Scientist: The target is a helix-turn-helix domain-containing protein from Barnesiella intestinihominis, with this sequence: MTIEDLSKQVRKIREEKGLTQYNIWKQGMNFGTVNAIESGKNVNLNNFLKYCEIVGIDVTLEEKKQTDNTFNKYKNKRNMNNSNQQICIGKTTDSFEVLKKLCEEKAKSLLLTMDFSSEPTKSVSFWTSDFPELICIGNFFKEKEGNIHYDLDFSQSTL

The starting design is a 64-residue minibinder: NRLIDILEEAAEDMSEIDRREVERIIRLIREIIDTGSERLYLENRDDVRFALEQAGYYLRRKAQ

How does it sit on the target?

Colleague: All the structures and binding outcomes here are computational predictions, and none has been measured. The binder's third helix lies against an aromatic patch formed by target Y22, W25 and F31. Binder F50 touches each of those rings, with D47 beside Y22, R49 and E53 against W25, and Q54 and Y57 against F31. On the binder's second helix, I17 rests on target E15 and G18, D18 forms a salt bridge with target R14, and E21 and I25 meet target Y22. Binder S15, in the preceding loop, hydrogen-bonds to target E15.

Scientist: With that as the reference, what do the binder mutations L52R and G56A do?

Colleague: They are predicted to be neutral, so the reference stays. Neither third-helix position holds a steady contact with the target, before or after. The pose shifts and binder E21 meets target T20, with no apparent net benefit.

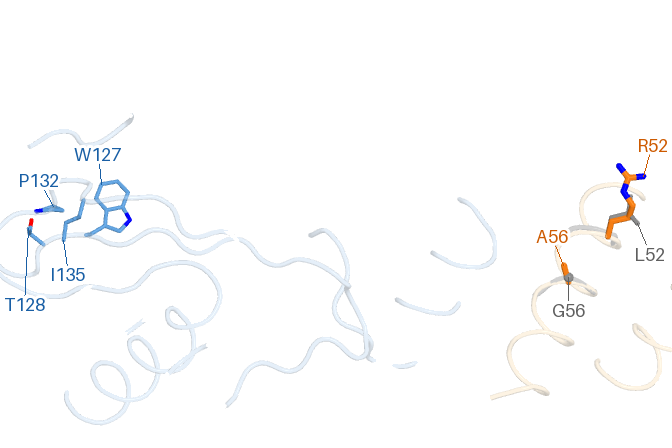
Binder L52R and G56A with target W127, T128, P132 and I135, showing old side chains in gray, new ones in orange and target residues in blue. Each close-up shows one of several predicted models, with close polar atoms joined by dashes; the text counts only contacts that most of the models share.

Scientist: What about R24H with I25V?

Colleague: That design scores far below the reference. Both second-helix residues originally lie by target Y22, I25 packed against it and R24 just grazing it. Shorter side chains might leave the ring less supported, but the mutant cannot be placed reliably, so its contacts are unknown.

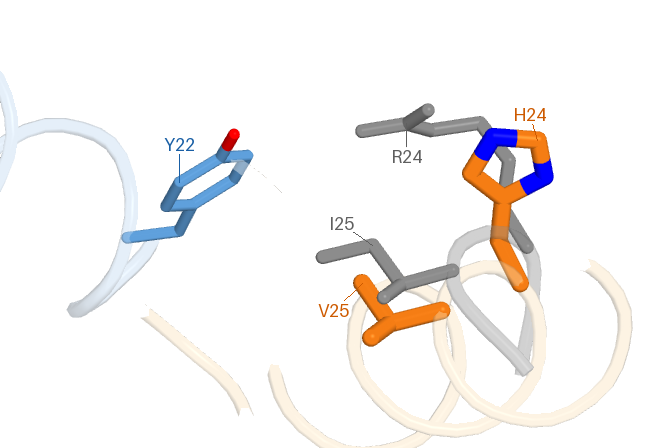
Binder I25V and R24H with target Y22.

Scientist: And E12K together with Q54L?

Colleague: Predicted affinity increases, and this becomes the reference. Binder position 54 lies against target F31 either way, and nonpolar leucine plausibly suits that ring better than a polar amide. The pose shifts, bringing binder M14 and E53 onto F31 too, while D47 loses its packing against target Y22. Position 12, in the first helix, has no lasting contact, though the pairing prevents crediting leucine alone.

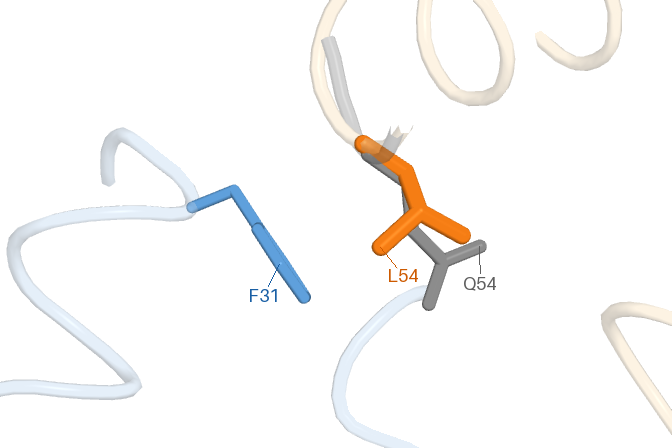
Binder Q54L with target F31.

Scientist: From there, how does M14I fare?

Colleague: It comes out behind in the prediction. Methionine reaches from the binder's loop to target F31, whereas isoleucine finds no steady partner. Binder E53 also stops packing against F31, and E21 loses a hydrogen bond to target T20. A shorter, branched side chain seems unable to span the gap, despite being hydrophobic.

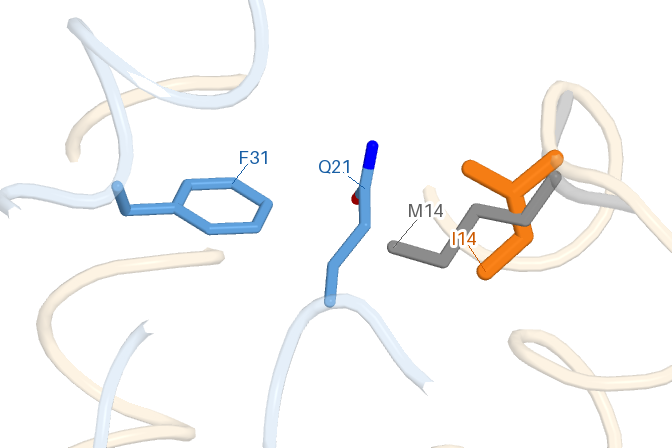
Binder M14I with target Q21 and F31.

Scientist: What does the charge reversal D47R do?

Colleague: It scores about level with the reference and is not kept. Aspartate's hydrogen bonds to target Y22 give way to arginine packing against that residue. Binder F50 gains contact with target Q21 and Y57 a hydrogen bond to target N35, while E21 loses its bond to target T20. The gains and losses may cancel.

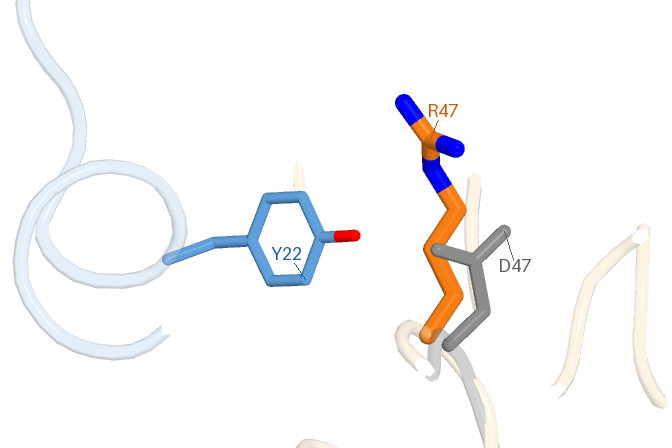
Binder D47R with target Y22.

Scientist: How about I17E and E53D?

Colleague: Predicted affinity decreases sharply. Binder I17 covers target G18 and T20, but glutamate only brushes T20. At binder position 53, the shorter aspartate keeps the hydrogen bond to target W25 and loses the packing against F31. Binder S15 also lets go of target E15. Lost nonpolar contact at either mutated position could be responsible.

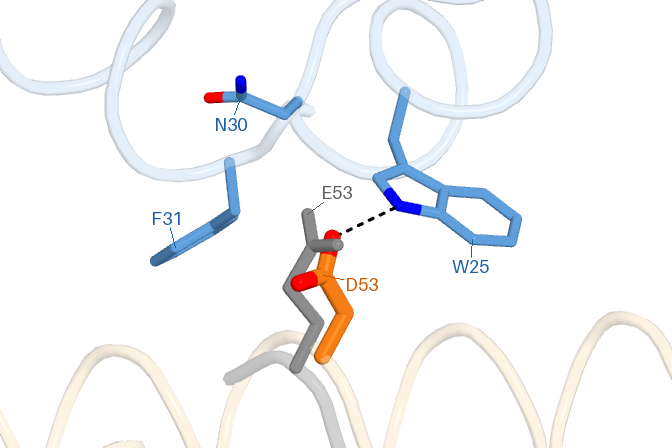
Binder E53D with target W25, N30 and F31.

Scientist: What happens with R24I and Y57K?

Colleague: The pair is predicted to be strongly deleterious. Binder Y57 spreads across target F31, G32 and N35; lysine misses G32, and binder M14 and E53 no longer pack against F31. A flat ring probably fits better over the space beside a glycine. R24I also removes a faint contact with target Y22, and may share the blame.

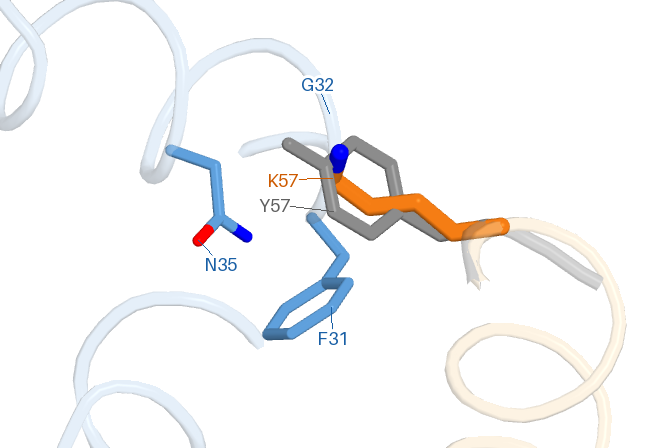
Binder Y57K with target F31, G32 and N35.

Scientist: And R49W by itself?

Colleague: It scores below the reference. Both side chains lie against target W25. With tryptophan, binder I25 and D47 gain packing against target Y22, but M14 leaves target F31. The bulky ring may settle the binder less favorably across the aromatic patch.

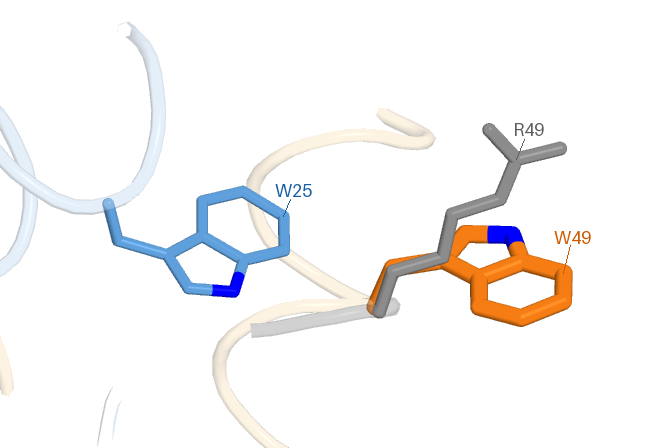
Binder R49W with target W25.

Scientist: What comes of Y57F with R61E?

Colleague: This design comes out ahead in the prediction, and both mutations carry forward. Phenylalanine covers target F31, G32 and N35 just as tyrosine does, which suggests the hydroxyl is dispensable. Binder position 61 makes no steady contact with either charge. The contacts do not explain the gain or reveal which mutation supplies it.

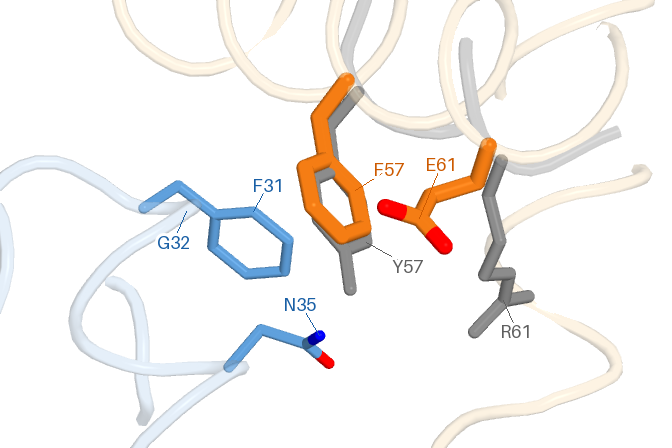
Binder Y57F and R61E with target F31, G32 and N35.

Scientist: How does F50M compare with that reference?

Colleague: It falls far behind in the prediction. Methionine still touches target Y22, W25 and F31, but binder M14 loses F31, and both I17's packing and E21's hydrogen bond at target T20 disappear. New contacts elsewhere evidently don't compensate. This single mutation suggests that the rigid ring at position 50 helps seat the whole interface.

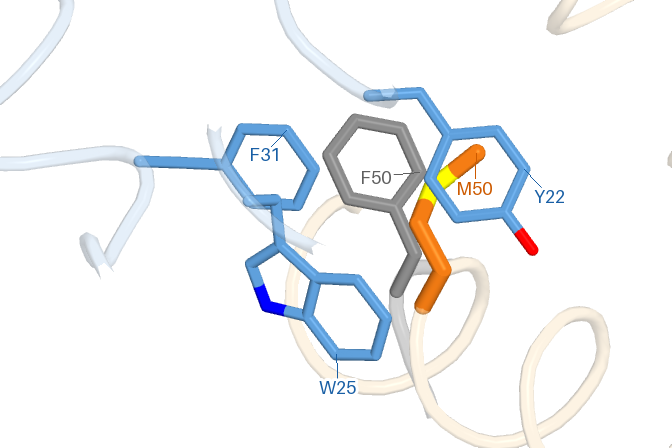
Binder F50M with target Y22, W25 and F31.

Scientist: What about E21Y plus E53Q?

Colleague: There is a large decrease in predicted affinity. Tyrosine at binder position 21 keeps contact with target Y22 but gives up glutamate's hydrogen bond and packing at T20. Glutamine at 53 still bonds to target W25 and now packs there, but loses F31, including a hydrogen bond to its backbone. Either carboxylate may be helping to align the binder.

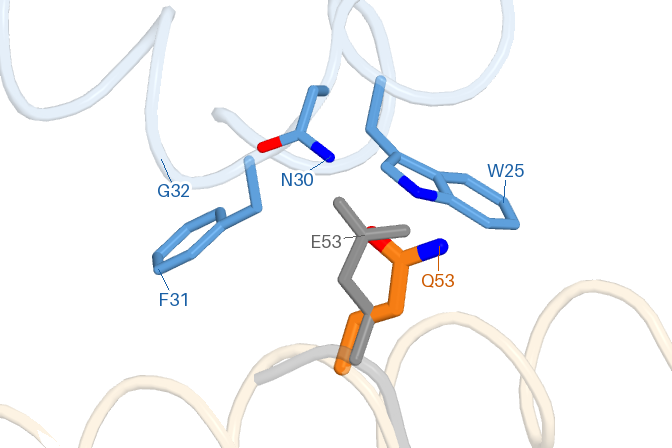
Binder E53Q with target W25, N30, F31 and G32.

Scientist: And R24L with F50L?

Colleague: It scores far below the reference, with no dependable binding pose. Binder R24 only skims target Y22, whereas F50 sits amid the aromatic patch. Losing that ring is a plausible cause, given F50M, although R24L could contribute.

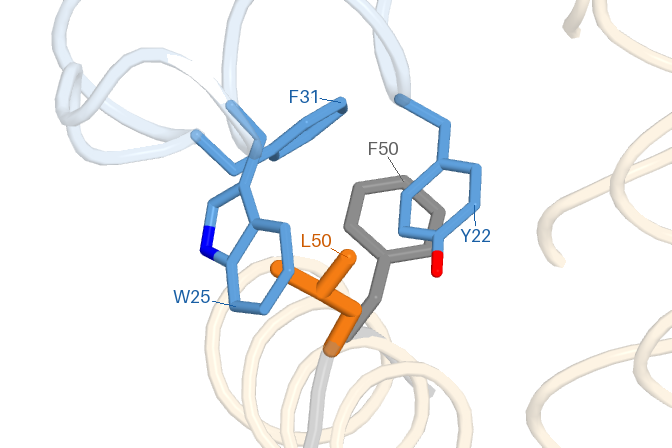
Binder F50L, laid onto the earlier design's pose, with target Y22, W25 and F31.

Scientist: What if D47P is combined with F57Y?

Colleague: Predicted affinity is essentially unchanged, and the reference stands. Proline stays against target Y22 without aspartate's hydrogen bonds. The restored tyrosine keeps the same packing and adds a hydrogen bond to target N35, while binder D46 settles against target W25. Either ring seems acceptable at 57, unless the mutations mask each other.

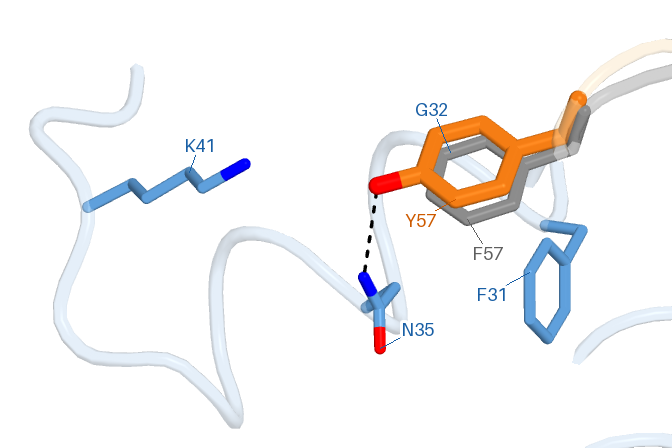
Binder F57Y with target F31, G32, N35 and K41.

Scientist: How do D46V and D47E fare?

Colleague: Together they are predicted to be neutral, and neither is kept. At binder position 46, valine turns marginal contact with target Y22, W25 and K26 into real packing. Next door, glutamate loses the hydrogen bonds to Y22 and hardly reaches it. One change may offset the other.

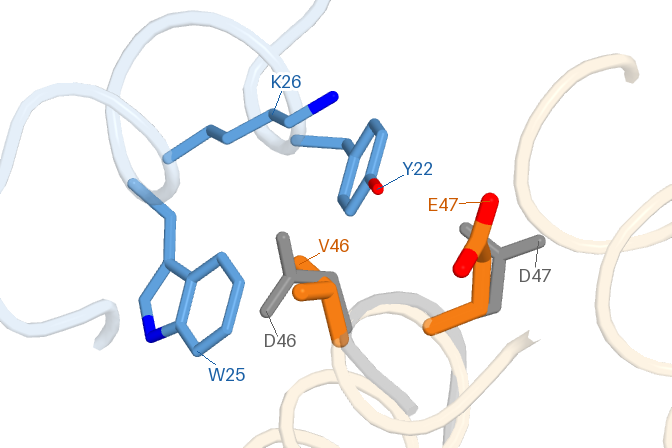
Binder D46V and D47E with target Y22, W25 and K26.

Scientist: What about D18W with D46M?

Colleague: That comes out far behind in the prediction, and its placement is too uncertain to describe. In the reference, binder D18 pairs with target R14 and hydrogen-bonds to the backbone of Q21. Tryptophan removes a like-charge encounter with target E15, but it is bulky and cannot form the salt bridge. That seems a likelier cause than changing the lightly engaged D46.

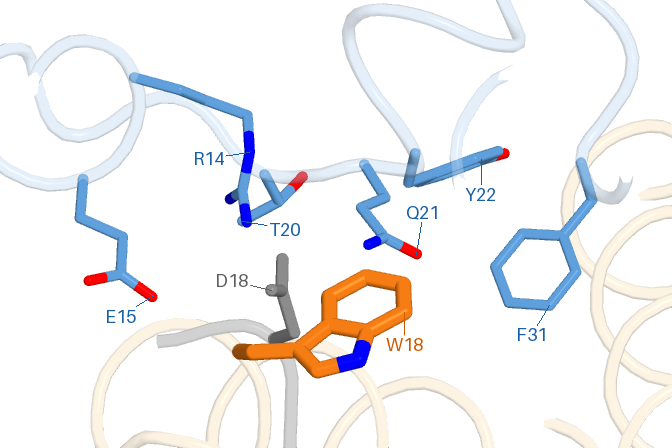
Binder D18W with target R14, E15, T20, Q21, Y22 and F31.

Scientist: And D18Y with F50Y?

Colleague: Predicted affinity drops steeply, and no trustworthy pose emerges. Tyrosine at 18 removes the charge facing target R14, while tyrosine at 50 introduces a hydroxyl where phenylalanine nestles among the target's rings. Either could disrupt the fit, and this design cannot separate them.

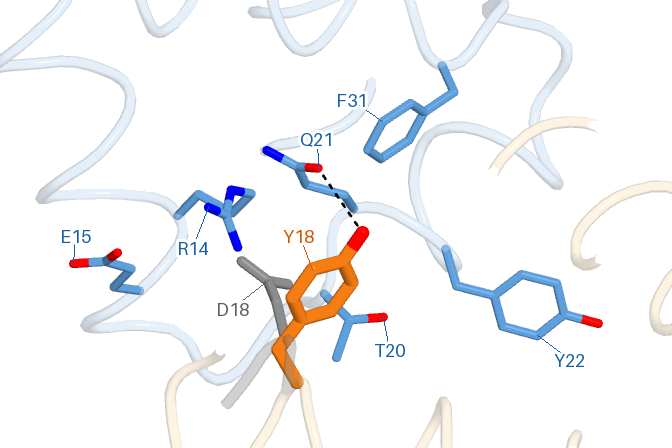
Binder D18Y with target R14, E15, T20, Q21, Y22 and F31.

Scientist: What does R2M do?

Colleague: It is predicted to be beneficial, and the design becomes the reference. Neither arginine nor methionine at this first-helix position makes lasting contact with the target, so the contacts offer no explanation. An effect on the binder's own fold or overall charge is possible, but speculative.

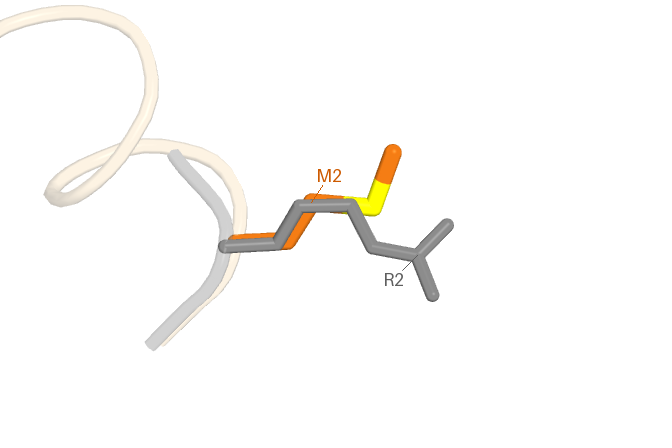
Binder R2M, with no target residue close enough to be drawn.

Scientist: How about D46N with L54Q?

Colleague: The design scores far below the reference. Binder D46 now rests on target K26, whereas asparagine only grazes Y22 and W25. Glutamine at 54 still meets target F31, but binder M14 leaves that ring, E53 loses its bond to the F31 backbone, and E21 its bond to target T20. This fits a preference for leucine at 54, though again the mutation has a partner.

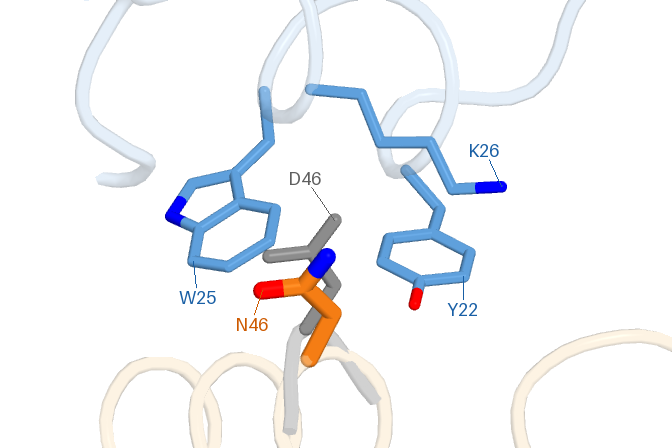
Binder D46N with target Y22, W25 and K26.

Scientist: And I17Y with E21W?

Colleague: They are predicted to be highly deleterious. Tyrosine extends isoleucine's contact with target G18 and T20 to E15 and L19, and hydrogen-bonds to the G18 backbone. Tryptophan keeps glutamate's packing but loses the hydrogen bond to target T20, and binder D47 loses its backbone bond to target Y22. Broader contact apparently cannot make up for the lost bonds or the added bulk.

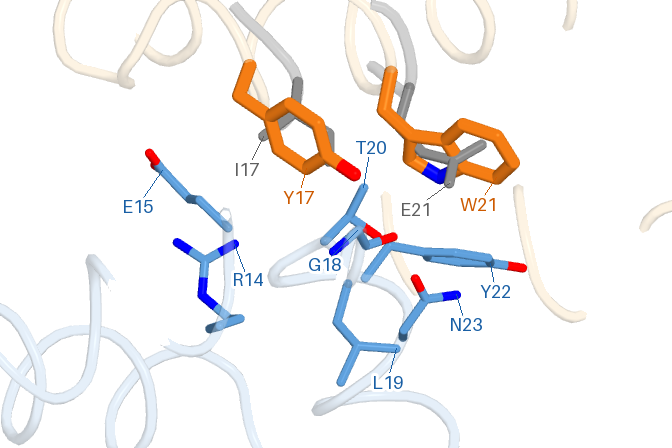
Binder I17Y and E21W with target R14, E15, G18, L19, T20, Y22 and N23.

Scientist: Which design is best overall?

Colleague: The one carrying R2M, E12K, Q54L, Y57F and R61E, which comes out far ahead of the start in the prediction: NMLIDILEEAAKDMSEIDRREVERIIRLIREIIDTGSERLYLENRDDVRFALELAGFYLREKAQ

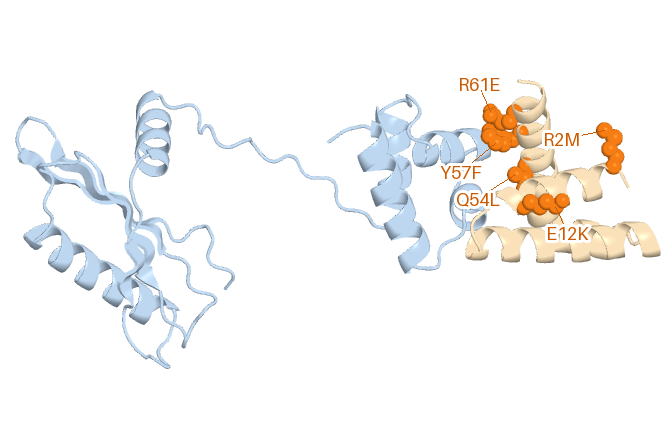
The whole final complex, with the target pale blue, the binder pale orange and side chains that differ from the start as orange spheres.

Scientist: So what does this target want from a binder?

Colleague: The predictions favor close coverage of target Y22, W25 and F31. On the binder, that means phenylalanine at 50, a long, flexible methionine at 14, and arginine over tryptophan at 49, each supported by a single mutation. Paired mutations also point to leucine at 54 and an aromatic ring at 57, both against target F31.

Around that patch, again judging from pairs, they favor binder D18 opposite target R14, E21 bonded to target T20, E53 bridging target W25 and F31, and a compact, nonpolar I17 over target G18 and T20. Binder position 47 is more forgiving, and the retained mutations at 2, 12 and 61 have no direct interface explanation.

The predictions argue against giving up the rings at 50 and 57, shortening the side chains that reach target F31, or replacing the acids at 18 and 21 with bulky aromatics.